Biochemist: A lone tryptophan sits among the aliphatic and charged side chains of this largely helical site. What protein is it in, and what is the binder?

Structural biologist: The target is a GGDEF family protein from Vibrio, possibly just one domain of it. The minibinder meets it with its first two helices. All structures here are predicted, and every binding verdict is computed from them rather than measured.

Biochemist: The target reads: MNFFKWSEDFEVGIDSIDHQHKKLVELINRYGEEIKENEIKEIQKTLSDLSNYSIYHFAEEEGIMARSGIPEEHIKKHRCEHENFISSIGSIVDSSSRLNESQLSQLFDFLVNWLATHILCCDKRMVKQISLIKDGLEPNSDFFDEEFEYNKAIDILQSSLF

The starting binder, our first baseline, reads: NEEEEEDEEEEFELKMLILVLHMVKEFIEFISDSLTEEQIEFLIELLKMLKKKAKKKMKKNKKFRDLFEKIIKIIEEIIKILKEILKKKRKKKQ

Co-folded model of the target and the binder:
Amino acid sequence: MNFFKWSEDFEVGIDSIDHQHKKLVELINRYGEEIKENEIKEIQKTLSDLSNYSIYHFAEEEGIMARSGIPEEHIKKHRCEHENFISSIGSIVDSSSRLNESQLSQLFDFLVNWLATHILCCDKRMVKQISLIKDGLEPNSDFFDEEFEYNKAIDILQSSLF
Amino acid sequence: NEEEEEDEEEEFELKMLILVLHMVKEFIEFISDSLTEEQIEFLIELLKMLKKKAKKKMKKNKKFRDLFEKIIKIIEEIIKILKEILKKKRKKKQ
């Protein structure tokens, strides 16, 4: 298990969102420590807290997008992705008491990878679009300004599929 | 009992695959402009293989039909997105 190591690279530039991202990192890493210590009751509570805090955090992101003038079509897409995550993770969390250590670790590794991807690909793009709107520039459909290597995408896909 | 334990393990693996496929879908949409035609074609082939495996397993094991249907649907959505990206890239080349 590789714990989430926070760095300045994850800061998106909105204080409330950066604070919420750090809180999500804290919850994920706490879950990882509880797996190592075999603290089953704490694991269930921490995963529930993570799910509930994710719902709160996603609502905050969506609210900022709406107030900042991001087109509704983009907000709906982002919200759909949030809803798919919450629904899917909730299904696994509900059965978490029956998971063995290997399965709990697989979920931990996914959560670390998901949060890193969410911050770097989704939330940084959101903040950049907001900045363009404030400067009187039109948002465009291609917001991805962070270099993201194809090899990283393939590694994630192959590791997850095969 | 051993049958219930095997079913719970399979259910977990299918639910994890659903999570992973949702993340892959979002990821592909965000990197769409940086994908080459060769990379897109490779991704489509991988996803077609996974879809074929999921359909075969669904026919043999009817217990988790709903989970398999979700997996197949997400795979089809990702393939559709990749084909649209590929069509746009070929059009720009002309």

In binder helix 1, Lys15 hydrogen-bonds to target Ser91 and rests against Ile92, while Val20 touches target Phe110. How would lysine 15 to leucine plus valine 20 to asparagine change the interaction?

Structural biologist: It likely wouldn't change it, by the predictions, so the baseline stays. Leu15 keeps the packing without the hydrogen bond, and Asn20 meets target Ile156 instead. The pair seems tolerated, though opposing effects could cancel.

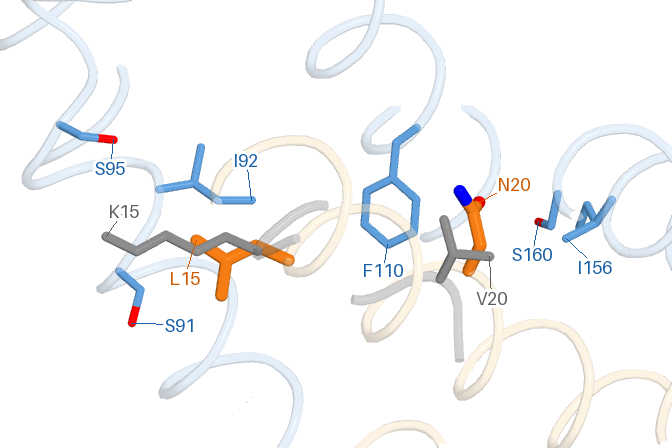
Lysine 15 to leucine and valine 20 to asparagine near target Ser91, Ile92, Phe110 and Ile156, with old side chains gray, new ones orange and target residues blue. Here and below, any dashes link polar atoms that lie close in one sampled model; only those that persist from model to model count as bonds in the text.

Biochemist: Binder Leu19, in helix 1, nestles among target Ser88, Ile89, Ile92 and Phe110. Should leucine 19 to serine go into affinity maturation?

Structural biologist: No; it is predicted to undermine binding. Serine hydrogen-bonds to Ser88 and still touches Phe110, but loses both isoleucines. A hydroxyl probably cannot make up for leaving that greasy patch uncovered.

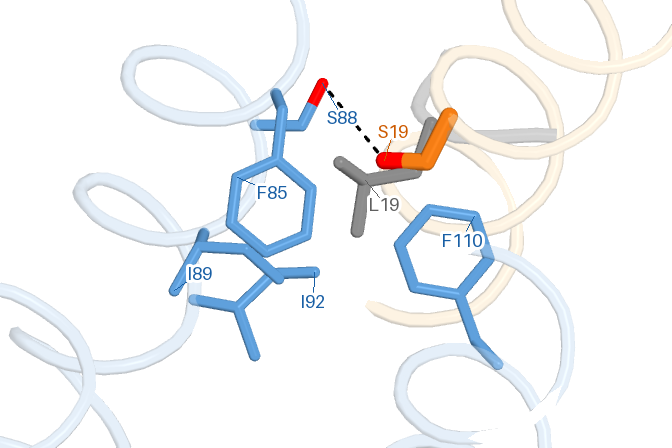
Leucine 19 to serine, with target Ser88, Ile89, Ile92 and Phe110.

Biochemist: Further along that helix, binder Phe30 lies against target Cys121 and Arg125. What verdict would you give phenylalanine 30 to tyrosine?

Structural biologist: Neutral; predicted binding is flat, and we keep phenylalanine. Tyrosine contacts target His78, Cys122 and Arg125, hydrogen-bonding to His78 and, through its backbone, to Arg125. Those bonds may only repay the cost of displacing water.

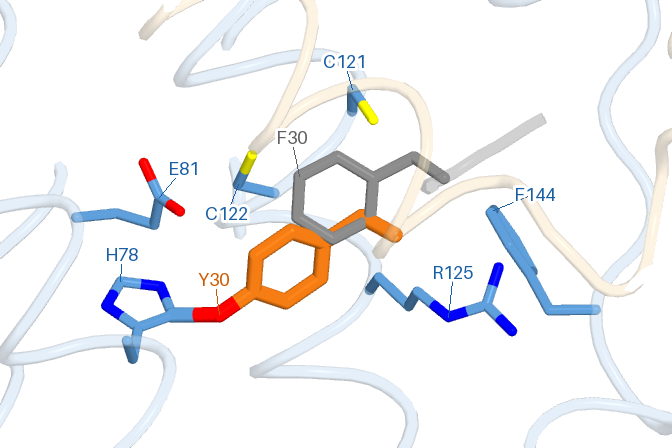
Phenylalanine 30 to tyrosine, with target His78, Cys121, Cys122 and Arg125.

Biochemist: Binder Phe12, early in helix 1, touches target Ile92, Leu99, Gln103 and Gln106. Is binding lost with phenylalanine 12 to tyrosine?

Structural biologist: Yes, predicted binding declines, even though tyrosine keeps most of the packing and hydrogen-bonds to Gln106 and the Gln103 backbone. The contacts don't explain it; perhaps a hydroxyl is costly in this partly nonpolar niche.

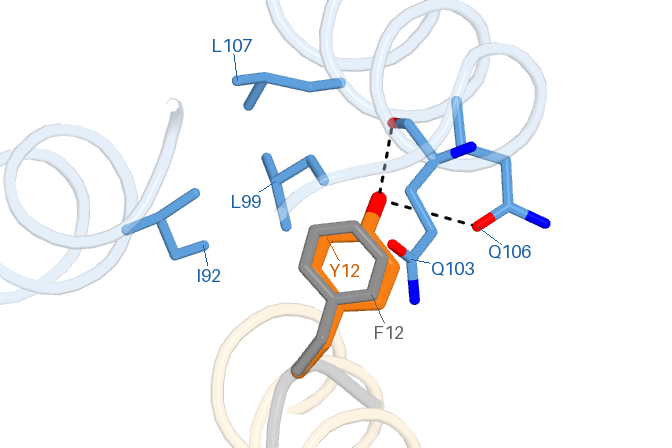
Phenylalanine 12 to tyrosine, with target Ile92, Leu99, Gln103 and Gln106.

Biochemist: Next door, binder Glu13 has no consistent partner on the target. Glutamate 13 to threonine: tighter, looser or the same?

Structural biologist: The same, as modelled, so the baseline stands. Threonine finds no lasting partner either, which suggests the position is peripheral.

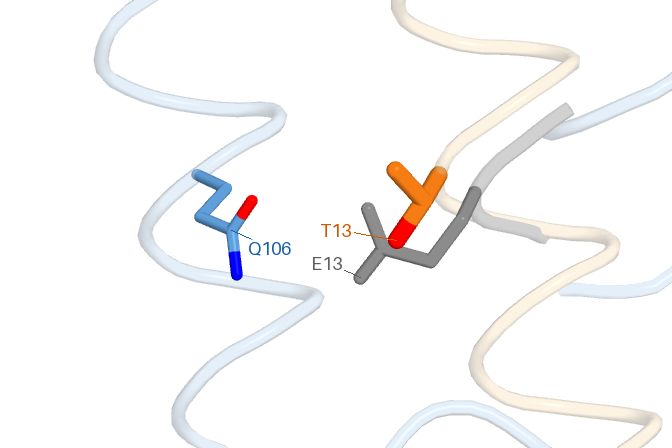
Glutamate 13 to threonine, with target Gln106.

Biochemist: Binder Glu29, in helix 1, sits near the like charge of target Glu81. Does the glutamate 29 to alanine mutant hold on as well as before?

Structural biologist: Yes, about as well in the prediction, and it isn't adopted. Alanine makes no stable contact, while binder Lys25 gains a salt bridge to Glu81. The apparent repulsion probably costs little.

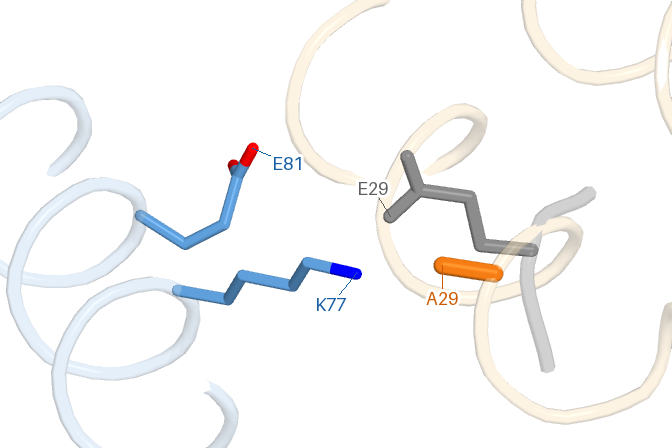
Glutamate 29 to alanine, with target Lys77 and Glu81.

Biochemist: Return to binder Phe30, against target Cys121 and Arg125. How would phenylalanine 30 to asparagine change the interaction?

Structural biologist: It is predicted to strengthen it greatly, making this the baseline. Asn30 stays against Arg125 and hydrogen-bonds to target Glu149. Binder Ile31 also reaches Glu149, and binder Val24 meets target Ala153 and Ile156. I infer that a small amide suits these charged surroundings better than either aromatic ring, letting the helix settle against the target's C-terminal helix.

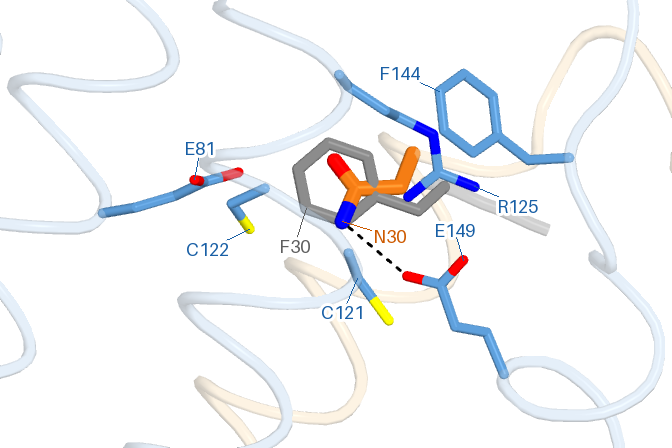
Phenylalanine 30 to asparagine, with target Cys121, Arg125 and Glu149.

Biochemist: Binder Glu29 still lies near target Glu81. Should glutamate 29 to serine go into affinity maturation?

Structural biologist: No; it seems to weaken predicted binding. Serine has no regular partner, and binder Asn30 loses its bond to target Glu149. Since alanine is tolerated on the earlier baseline, charge removal alone is an unconvincing cause. Serine's poorer helix propensity might unsettle its neighbour.

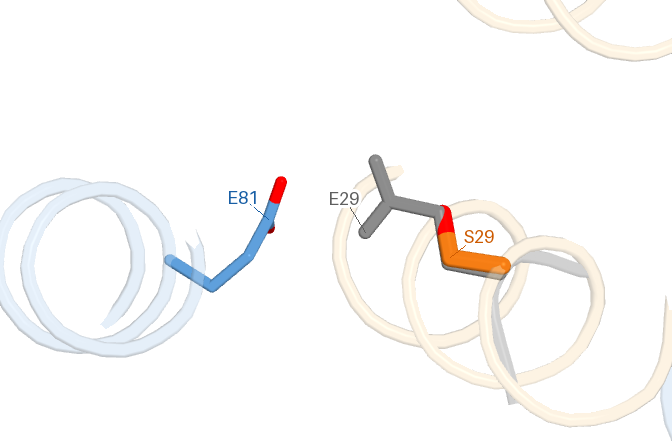
Glutamate 29 to serine, with target Glu81.

Biochemist: In helix 2, binder Leu46 covers target Ile154, Leu157 and Gln158. Your verdict on leucine 46 to threonine?

Structural biologist: Unfavourable; computed binding goes down. Threonine reaches only Leu157, and the bond from binder Asn30 to target Glu149 disappears again. A short, branched side chain probably cannot span this patch.

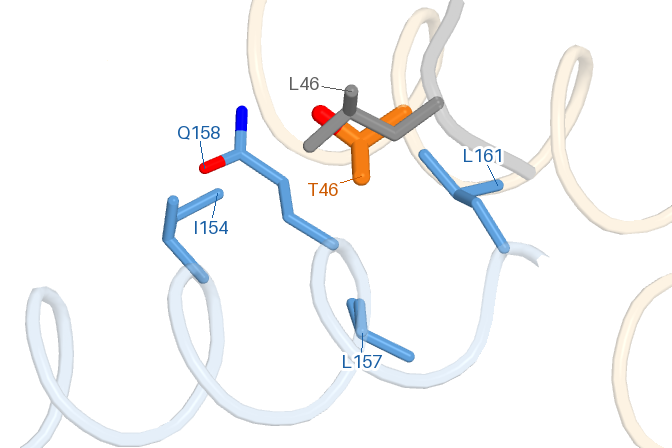
Leucine 46 to threonine, with target Ile154, Leu157 and Gln158.

Biochemist: Binder Asn30 engages target Arg125 and Glu149, and binder Leu46 covers that same patch. Is binding lost with asparagine 30 to phenylalanine plus leucine 46 to valine?

Structural biologist: Yes, predicted binding declines steeply. Phe30 lies against target His78, Cys121, Cys122 and Arg125, without the Glu149 bond, and Val46 touches only Gln158. Undoing the asparagine gain probably matters, and valine may fall short as threonine does, but this mutant cannot apportion the loss.

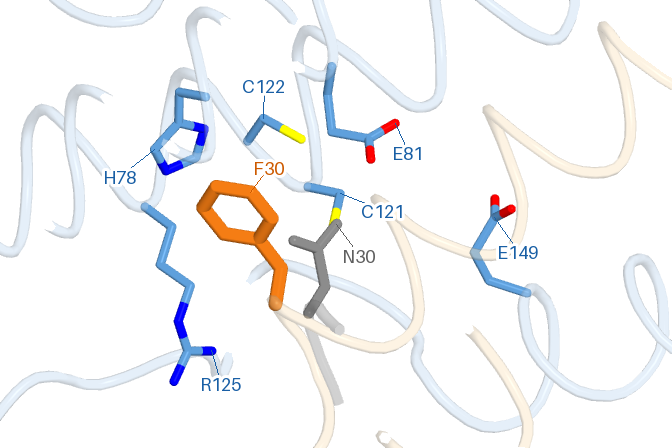
Asparagine 30 to phenylalanine, with target His78, Cys121, Cys122, Arg125 and Glu149.

Biochemist: Binder Val20 now touches target Phe110 and Ile156. Valine 20 to lysine: tighter, looser or the same?

Structural biologist: Tighter, as modelled, and it joins the baseline. The partners are unchanged, so the contacts offer no explanation. Lysine's methylenes may supply the packing while its charge reaches water, and it favours helices more than valine or asparagine.

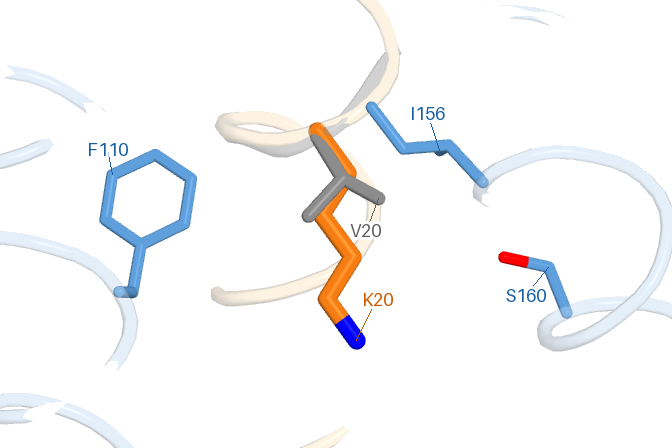
Valine 20 to lysine, with target Phe110 and Ile156.

Biochemist: Binder Phe27, in helix 1, contacts target Thr117, Glu149, Lys152 and Ala153. Binder Phe42, in helix 2, rests on target Ile154. With phenylalanine 27 to leucine plus phenylalanine 42 to tyrosine, does the mutant hold on as well?

Structural biologist: Yes, and even better in the prediction, so both enter the baseline. Leu27 gives up only Thr117, Tyr42 keeps Ile154 and hydrogen-bonds to target Gln158, and binder Met23 gains target Lys152. A closer fit or the new bond could be responsible; neither substitution appears alone.

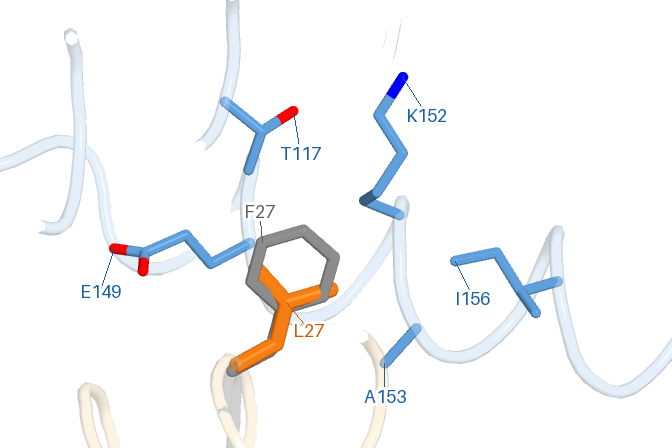
Phenylalanine 27 to leucine, with target Thr117, Glu149, Lys152 and Ala153.

Biochemist: Near the start of helix 1, binder Glu8 forms a salt bridge with target Arg98. How would glutamate 8 to alanine change the interaction?

Structural biologist: It isn't expected to change it much, and glutamate stays. Alanine loses the bridge and merely grazes target Gln103. Ion pairs at an interface's edge often contribute little because water competes, which may apply here.

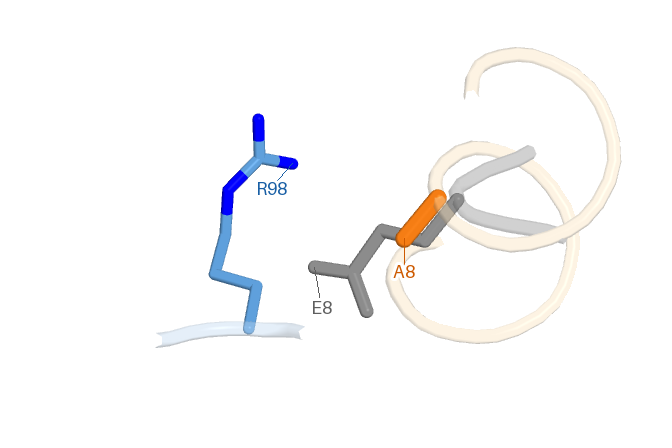
Glutamate 8 to alanine, with target Arg98.

Biochemist: Binder Glu13 still lacks a steady partner. Should glutamate 13 to glutamine go into affinity maturation?

Structural biologist: Optional; predicted binding seems unaffected, and it is left out. Gln13 hydrogen-bonds to target Gln106, and binder Glu9 to target Gln103. As with threonine, this position appears to matter little.

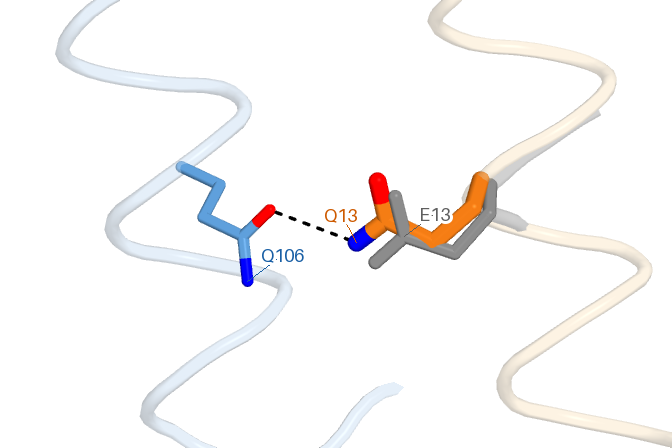
Glutamate 13 to glutamine, with target Gln106.

Biochemist: Late in helix 1, binder Ile31 fits against target Glu146, Glu149 and Tyr150. What verdict for isoleucine 31 to arginine?

Structural biologist: Strongly unfavourable; modelled binding drops sharply. Arginine keeps no stable contact, and binder Leu27 and Asn30 both lose Glu149. Despite the acids, this spot seems to need compact nonpolar packing against the tyrosine ring and glutamate methylenes.

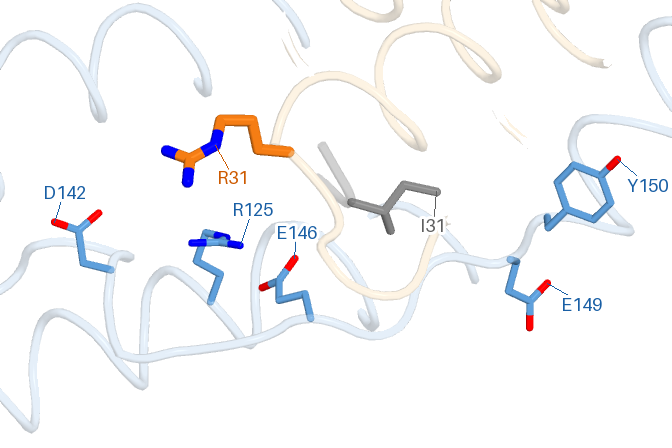
Isoleucine 31 to arginine, with target Glu146, Glu149 and Tyr150.

Biochemist: With binder Ile31 against those same target residues, is binding lost with isoleucine 31 to lysine?

Structural biologist: Yes, the predicted decline is large. Lysine touches both glutamates and forms a salt bridge with Glu149, but loses Tyr150 and approaches the like charge of target Arg125. Binder Asn30 again loses its hydrogen bond. Both cations apparently sacrifice packing that charge cannot replace.

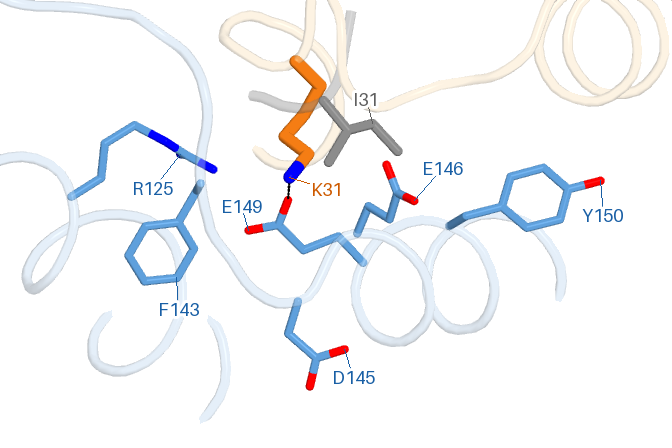
Isoleucine 31 to lysine, with target Arg125, Glu146, Glu149 and Tyr150.

Biochemist: Which design comes out best overall?

Structural biologist: The one carrying binder Lys20, Leu27, Asn30 and Tyr42. Its interface is confidently modelled, and it is predicted to bind far better than the start.

Its sequence is: NEEEEEDEEEEFELKMLILKLHMVKELIENISDSLTEEQIEYLIELLKMLKKKAKKKMKKNKKFRDLFEKIIKIIEEIIKILKEILKKKRKKKQ

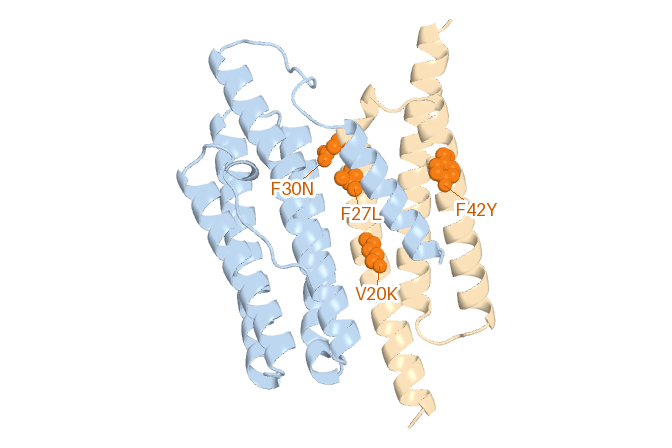
The whole final complex, with the target pale blue, the binder pale orange and side chains that differ from the start as orange spheres.

Biochemist: So what does this target want from a binder?

Structural biologist: The predictions favour nonpolar packing at several binder positions: Phe12 by target Leu99, Leu19 on Ile89, Ile92 and Phe110, Ile31 on Tyr150, and Leu46 across Ile154 and Leu157. Binder Met16 and Met23 also cover Phe110, with Met23 reaching the tryptophan, Trp114, though neither is varied.

They favour a small amide at binder position 30, between target Arg125 and Glu149, along with lysine at 20 and the Leu27 and Tyr42 pair. Positions 8 and 13 look permissive.

They disfavour aromatic rings at 30, cations at 31, tyrosine at 12, serine at 19 or 29, and shortening Leu46. A new hydrogen bond or salt bridge is not expected to compensate for lost hydrophobic packing here.